# Designing a minibinder for UPF0201 protein EYP68_01055

The target is UPF0201 protein EYP68_01055 from a Thermoproteota archaeon, or possibly one domain of it. The binder is a helical protein of 65 residues.

Target sequence: MSEDRFEVEVETPLYPTESKDAVIRAILNIVPAEIEEIKMIEGNPPLLLLKKRGHEALMKIHHLLRRERILDTARDMLIFSMKRSGMMTLLLHKQAAYLGELRLCTSEEESPLGAIKVRLTFKGDVSLFLDWLTPKTVSGRVQKEVKISELIESKISEGYS

Starting binder: MTKEEKIKKAKELFEIFKEMLGGEYGAPYSLDSIEENPEEFIEAMEENFKRNKKRFEEWKKRKKQ

Predicted complex (target, then binder):
């Protein structure tokens, strides 16, 4: 796809006490995919990993952030994680994801059996990406809507965003 | 402990952990994992309790009310 500008990586531990099918369900509730696209990385504990490209992979997250009314909180988390580690990252409560909810965690301990880490990469203007995914709100209203077409057509700038 | 005794202990620990999480933990555990490696399951569950010690203590307080 010419939309290789977007990448989402989902990672979560699979503890021996958990059902693999249930943890896979939690992942798929956040980023839809075929089950076969989810890989297991051996370790103690093992990790389940899903990597997808294209803006379509982000559409469920885009919807859930609005449904749960957590746009400002998610934006703050993405900016903070980018500043701290250079990678836009959301931490999600695993049990909430299993139930079809998107609930943000400020630390991995808030999720009893580890969090779901969602890492986001965008080649181009990161500020514009954030305005698309997590626009700022005033009194719960999105003030300026960036269309996906604007983002796709935006300039690719190495090292600038 | 025999293997059967370890399996029983593993199941008891898991039921306590589920109750602590208030039923929102809807994912069933794999019985095959318990029966194949009960000692490993017990160690994992003990780590789960350590990881969640603060939550466990808060749950115990709520249960007494």

The site includes two target loops, Tyr15 to Ser19 and Ser111 to Ala115, and nearby helical residues such as Gln95 and Tyr98. All structures and outcomes here are computed, not measured. Each design makes replacements in the running best, initially the starting binder, and is compared with it.

## Design 1: N52G

Which way does N52G move binding?

Prediction: Downward. Binder Asn52, in helix 3, rests against target Pro112 and hydrogen-bonds to its backbone. The variant has no reliable pose. Glycine offers no side chain for either contact and may also loosen the helix.

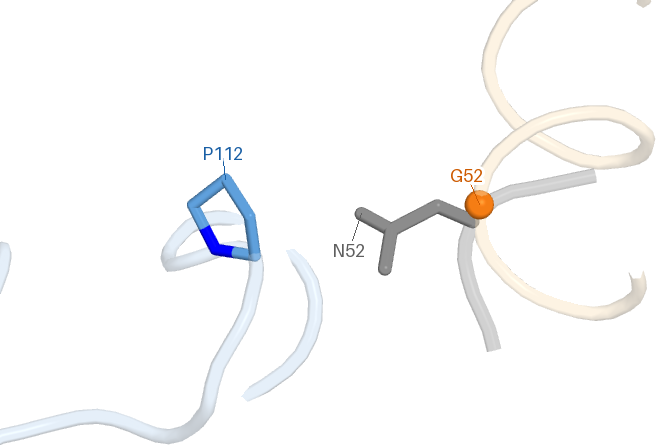
N52G on the earlier pose near target Pro112, with the old side chain gray, the new one orange and target residues blue. Dashes in these pictures mark polar contacts in a single prediction; the text goes by what most predictions agree on, which may be fewer bonds.

## Design 2: A27H and S33V

Is A27H with S33V better, worse or a tie?

Prediction: A tie. In binder helix 2, Ala27 grazes target Tyr98, while histidine brushes Ala22 and Gln95 as well. Valine cannot make loop residue Ser33's hydrogen bond to the target's Pro16 backbone, but binder Tyr29 gains contact with target Thr17 and Glu18. Gains and losses may cancel. Neither replacement is kept.

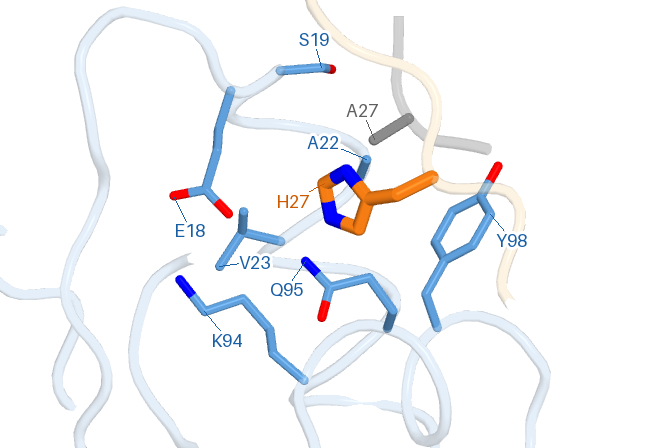
A27H near target Ala22, Gln95 and Tyr98.

## Design 3: L21N

How does L21N affect complex formation?

Prediction: The complex is disfavoured. Leu21, in binder helix 1, lies against target Pro112. Asparagine leaves the binder's placement uncertain, probably because a polar amide is a poor partner for the nonpolar proline ring.

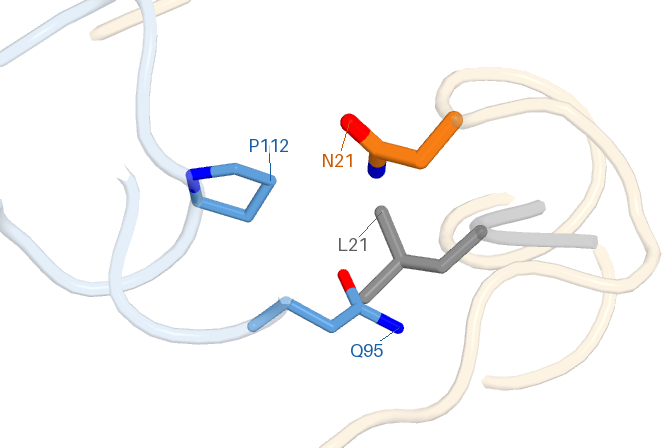
L21N near target Gln95 and Pro112.

## Design 4: F17T

After F17T, how well does the binder bind?

Prediction: Probably less well. Phe17, also in binder helix 1, presses against target Leu113. No dependable pose emerges with threonine, which is likely too short and polar to replace that hydrophobic contact.

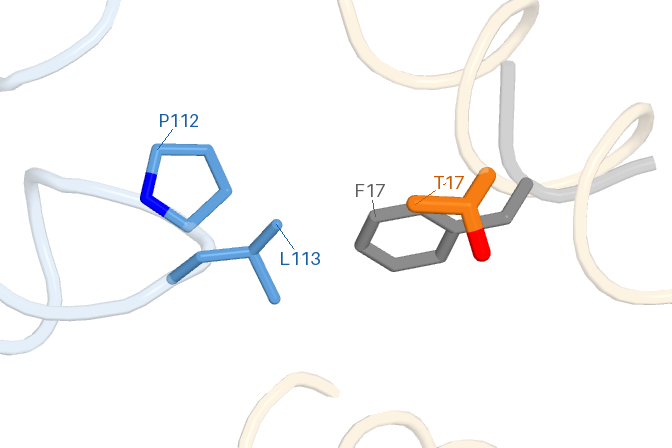
F17T on the earlier pose near target Pro112 and Leu113.

## Design 5: E24D and N48F

In which direction do E24D and N48F shift binding?

Prediction: Downward. Binder Glu24, in helix 2, skims target Leu99 and Arg103. Binder Asn48, in helix 3, hydrogen-bonds to target Thr17 and contacts Leu113. The variant's pose is unclear. A rigid ring at 48 may fit badly, but the shorter acid at 24 could also be responsible.

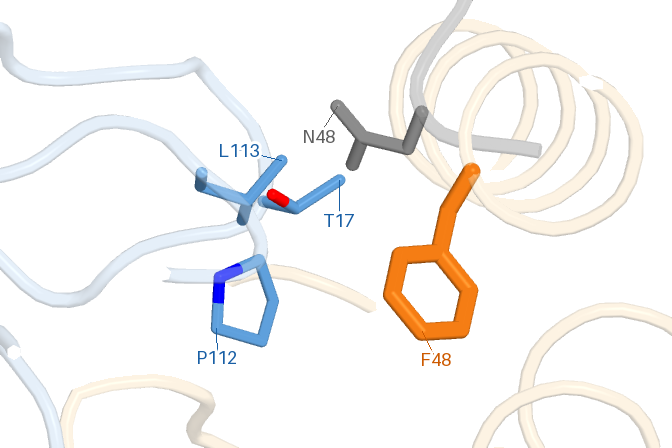
N48F near target Thr17, Pro112 and Leu113.

## Design 6: E24D, Y29I and R51K

Do E24D, Y29I and R51K rate as better, worse or a tie?

Prediction: Worse. Besides shortening Glu24, this design replaces the binder's loop residue Tyr29, which lightly touches target Thr17 and Ser19, and helix 3's Arg51, which leans on target Tyr15. No trustworthy pose results. Lysine lacks arginine's flat end for lying against a ring, but no single replacement can be blamed.

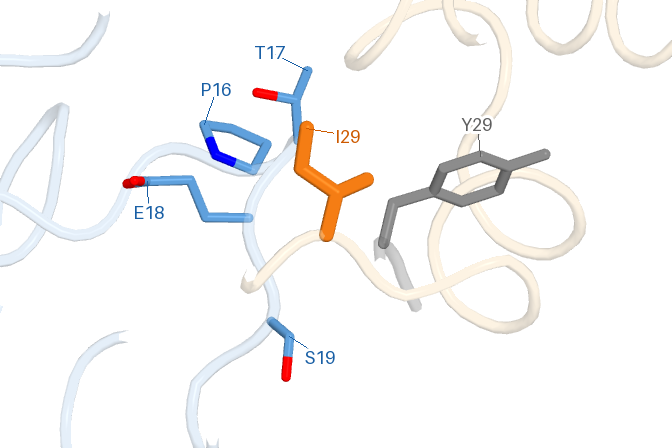
Y29I on the earlier pose near target Thr17 and Ser19.

## Design 7: A27G and A44I

What do A27G and A44I do to complex formation?

Prediction: They disfavour it. Binder Ala27 only grazes target Tyr98, whereas binder Ala44, in helix 3, sits against target Pro16. The variant cannot be placed with confidence. Branched isoleucine may crowd the proline, or glycine may destabilize helix 2.

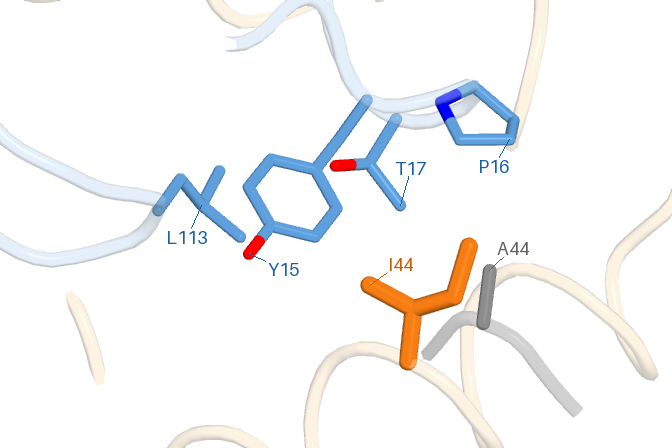
A44I near target Tyr15, Pro16 and Thr17.

## Design 8: G26F and A44R

How well does the binder bind with G26F and A44R?

Prediction: Probably less well. Gly26, in binder helix 2, makes faint contact with target Gln95, and Ala44 meets target Pro16. Both become much larger, and the pose becomes uncertain. Crowding at either position is plausible.

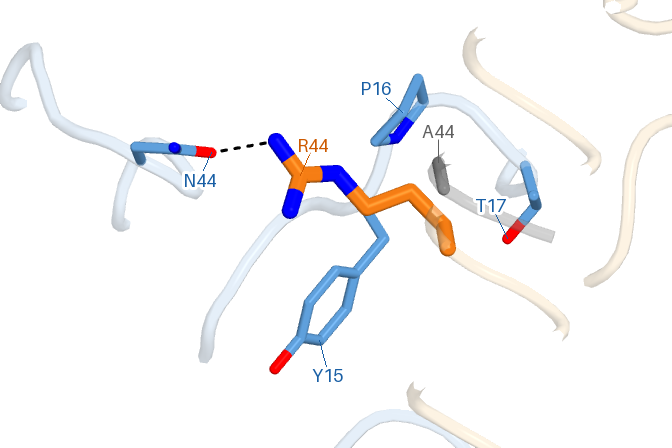
A44R near target Tyr15, Pro16 and Asn44.

## Design 9: G26L, A44Y and R55K

Which way does binding go with G26L, A44Y and R55K?

Prediction: Downward, with no reliable pose. Binder positions 26 and 44 grow again, and helix 3 loses Arg55, which hydrogen-bonds to the backbone of target Glu109 and Glu110. Lysine may not reproduce those bonds. Every enlargement of Ala44 accompanies a decline, suggesting little room beside target Pro16, although none is tested alone.

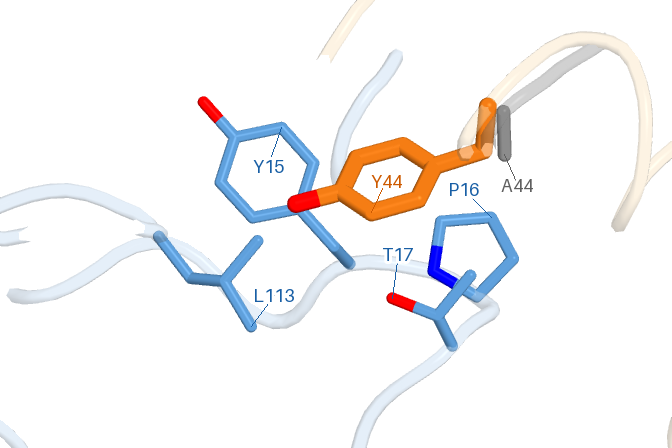
A44Y on the earlier pose near target Tyr15, Pro16 and Thr17.

## Design 10: Y25N

Is Y25N better, worse or a tie?

Prediction: Worse. Tyr25, in binder helix 2, lays its ring against target Gln95. Asparagine gives no convincing pose, perhaps because it is too short to cover the same surface.

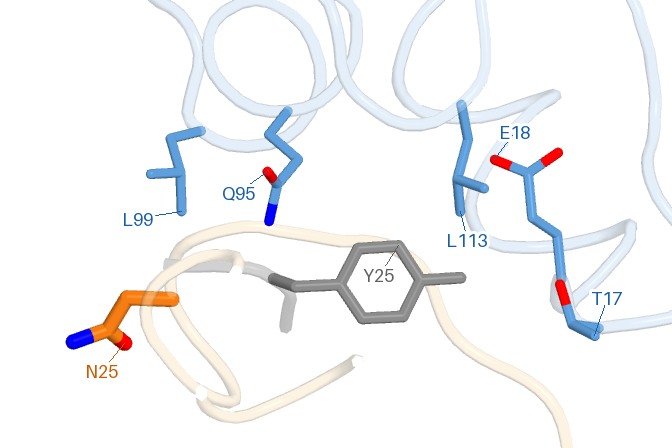
Y25N on the earlier pose near target Gln95 and Leu99.

## Design 11: Y25R

How does complex formation respond to Y25R?

Prediction: It is essentially unaffected. Binder Arg25 contacts target Leu99 in place of tyrosine's partner Gln95, and comes near the like charge of target Arg103. Its long side chain may supply enough packing to compensate. The replacement is not kept.

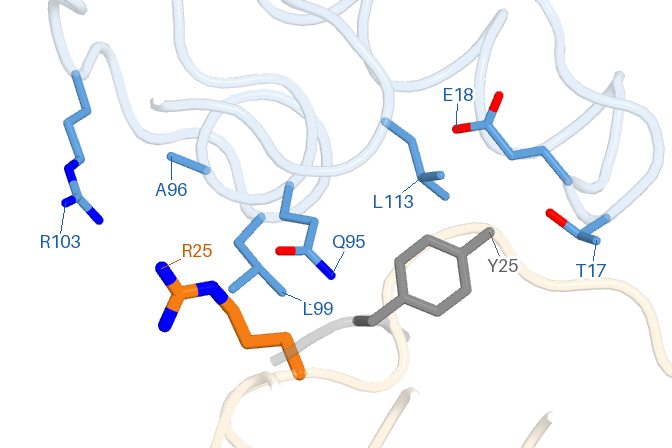
Y25R near target Gln95, Leu99 and Arg103.

## Design 12: L21Y, Y29H and R55Y

After L21Y, Y29H and R55Y, how well does the binder bind?

Prediction: Probably less well. The replacements affect Leu21's contact with target Pro112, Tyr29's light touch on target Thr17 and Ser19, and Arg55's bonds to the target backbone. The pose is unresolved. Tyrosine may be too bulky at 21 or a poor substitute donor at 55, but the effects cannot be separated.

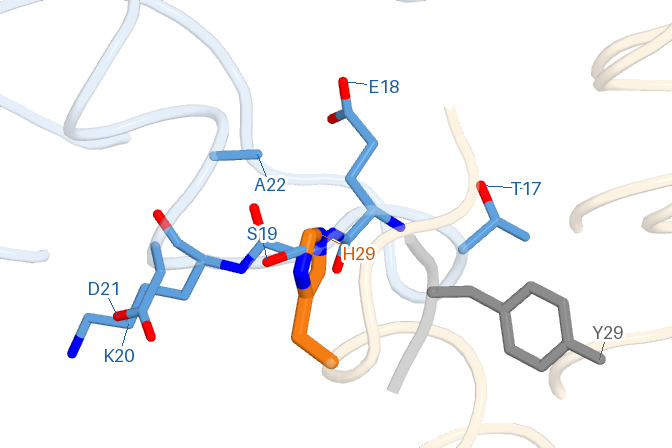
Y29H on the earlier pose near target Thr17, Glu18 and Ser19.

## Design 13: Y25E

In which direction does Y25E move binding?

Prediction: Downward. Glutamate removes the binder's ring from beside target Gln95, and no credible pose remains. Since arginine is tolerated while asparagine and glutamate are not, position 25 seems to need a large side chain.

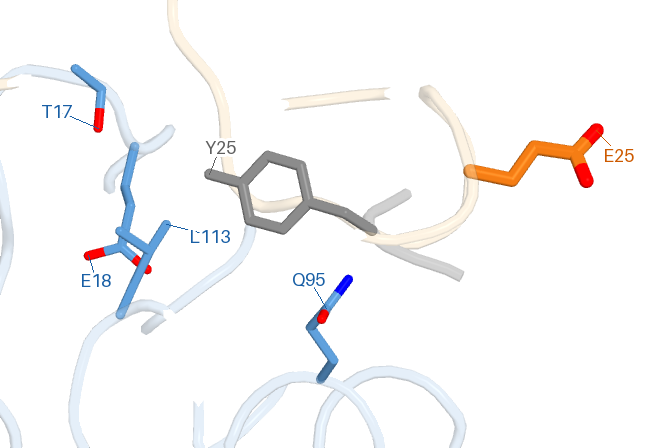
Y25E on the earlier pose near target Glu18 and Gln95.

## Design 14: F17M and F41A

Do F17M and F41A come out better, worse or tied?

Prediction: Worse. Binder Phe17 contacts target Leu113, and binder Phe41, in helix 3, contacts target Thr17. Without these rings, placement is uncertain. Flexible methionine and small alanine may each leave gaps at the interface or within the binder.

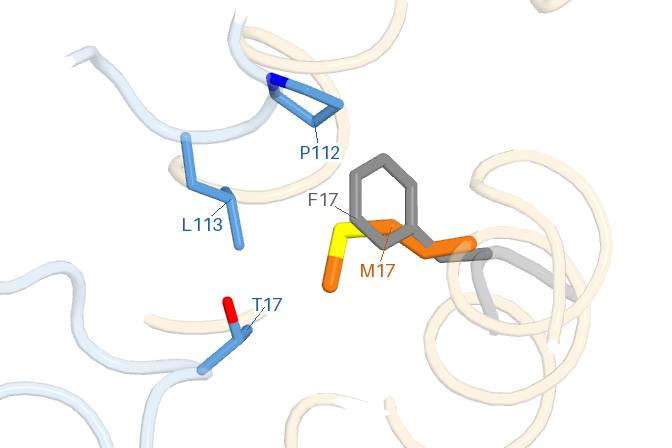
F17M near target Thr17, Pro112 and Leu113.

## Design 15: G26E and P28L

What is the effect of G26E and P28L on complex formation?

Prediction: The complex is favoured. In binder helix 2, Leu28 keeps proline's backbone hydrogen bond to target Ser19 and adds packing against target Ala22, Lys94, Gln95 and Tyr98. Glu26 has no lasting target contact, whereas glycine brushed Gln95. Elsewhere, binder Glu40 meets target Pro16, and binder Arg51 trades target Tyr15 for a hydrogen bond to the Glu108 backbone.

Leucine filling a partly nonpolar patch is a plausible explanation, though glutamate might also steady the helix. This design becomes the running best.

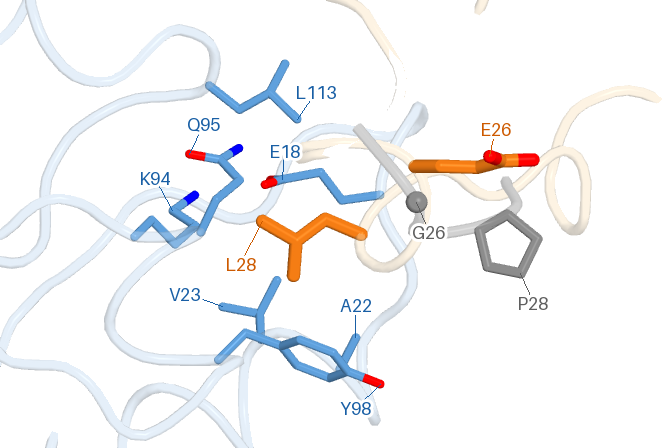
P28L and G26E, with the old binder laid onto the new pose, near target Ala22, Lys94, Gln95 and Tyr98.

## Design 16: L21K, L28E and F41D

How well does the binder bind after L21K, L28E and F41D?

Prediction: Probably far less well. Charges replace binder Leu21 beside target Pro112, Leu28 beside target Ala22 and Tyr98, and Phe41 beside target Pro16 and Thr17. No dependable pose survives. Losing hydrophobic packing while burying charges is likely costly, though each replacement's share is unknown.

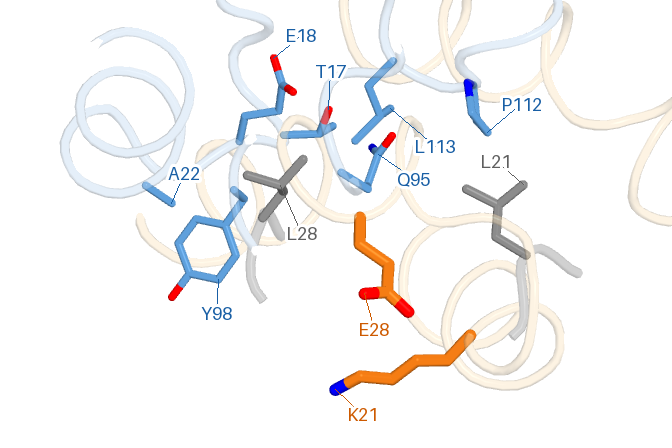
L28E and L21K on the earlier pose near target Ala22, Tyr98 and Pro112.

## Design 17: Y29L

Which way does Y29L shift binding?

Prediction: Sharply upward. In the running best, binder loop residue Tyr29 lies against target Leu113. Leucine keeps that partner, while binder Glu40 loses its packing against target Pro16. These contacts do not explain so large a gain, but a compact aliphatic side chain may fit more snugly. The earlier isoleucine and histidine came with other replacements, so they are not clean comparisons. This design becomes the running best.

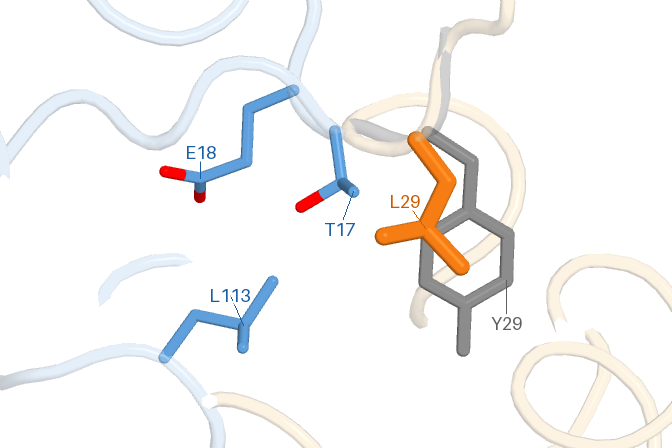
Y29L near target Thr17, Glu18 and Leu113.

## Design 18: E40K, E47Q and N48L

Are E40K, E47Q and N48L together better, worse or a tie?

Prediction: Better. All lie in binder helix 3. Lys40, like the glutamate before it, only brushes target Pro16. Glu47 grazed target Tyr15, whereas Gln47 hydrogen-bonds to target Asn44, as binder Glu43 now does too. Leu48 gives up asparagine's hydrogen bond to target Thr17 and nestles among target Tyr15, Thr17 and Leu113.

Leucine may suit this largely nonpolar space better than an amide or a bulky ring, but the credit belongs to the set. All are kept.

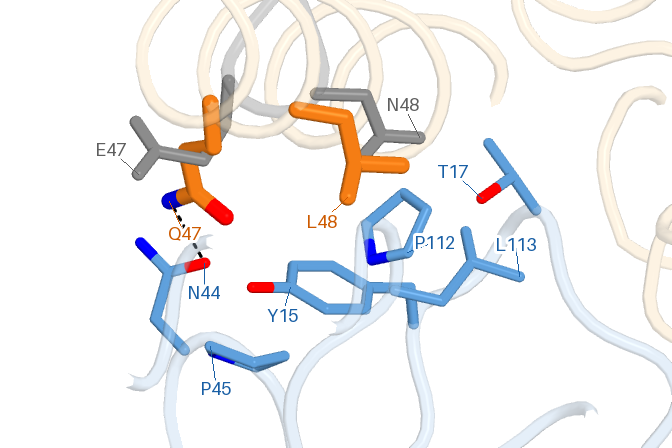
N48L and E47Q near target Tyr15, Thr17, Asn44 and Leu113.

## What this target wants from a binder

The best design overall is Design 18, carrying G26E, P28L, Y29L, E40K, E47Q and N48L. It is predicted to bind far better than the starting binder, with a confidently modelled interface.

Final binder: MTKEEKIKKAKELFEIFKEMLGGEYEALLSLDSIEENPEKFIEAMEQLFKRNKKRFEEWKKRKKQ

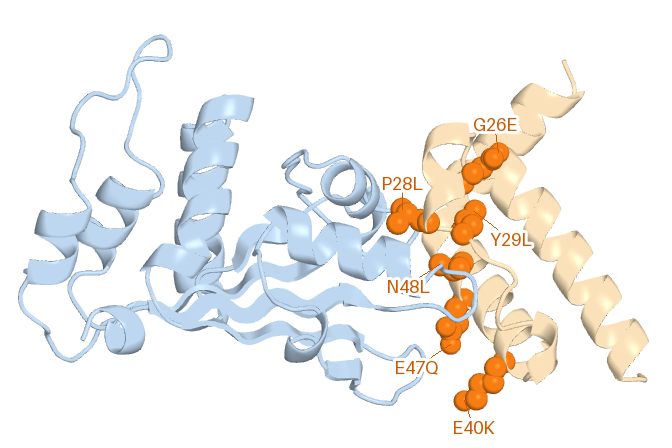
The final complex, with the target pale blue, the binder pale orange and side chains that differ from the start as orange spheres.

The predictions favour hydrophobic cover for target Pro112 and Leu113, supplied by binder Phe17, Leu21, Leu29 and Leu48. Single replacements support the first three. They also favour a large side chain at binder position 25 and, with less direct evidence, leucine at 28 against target Ala22 and Tyr98. Beside target Pro16 and Thr17, binder Phe41 and a small Ala44 appear worth keeping.

Polar groups complete the modelled interface. Binder Asn52 hydrogen-bonds to the target's Pro112 backbone, Arg51 forms a salt bridge with target Glu108, and Glu43 and Gln47 reach target Asn44. The backbones of binder residues 28 and 30 pair with target Ser19 and Thr17.

The predictions argue against glycine at binder position 52, smaller polar residues at 17, 21 or 25 and, from combined replacements only, bulk at 44 or charges at 21, 28 and 41.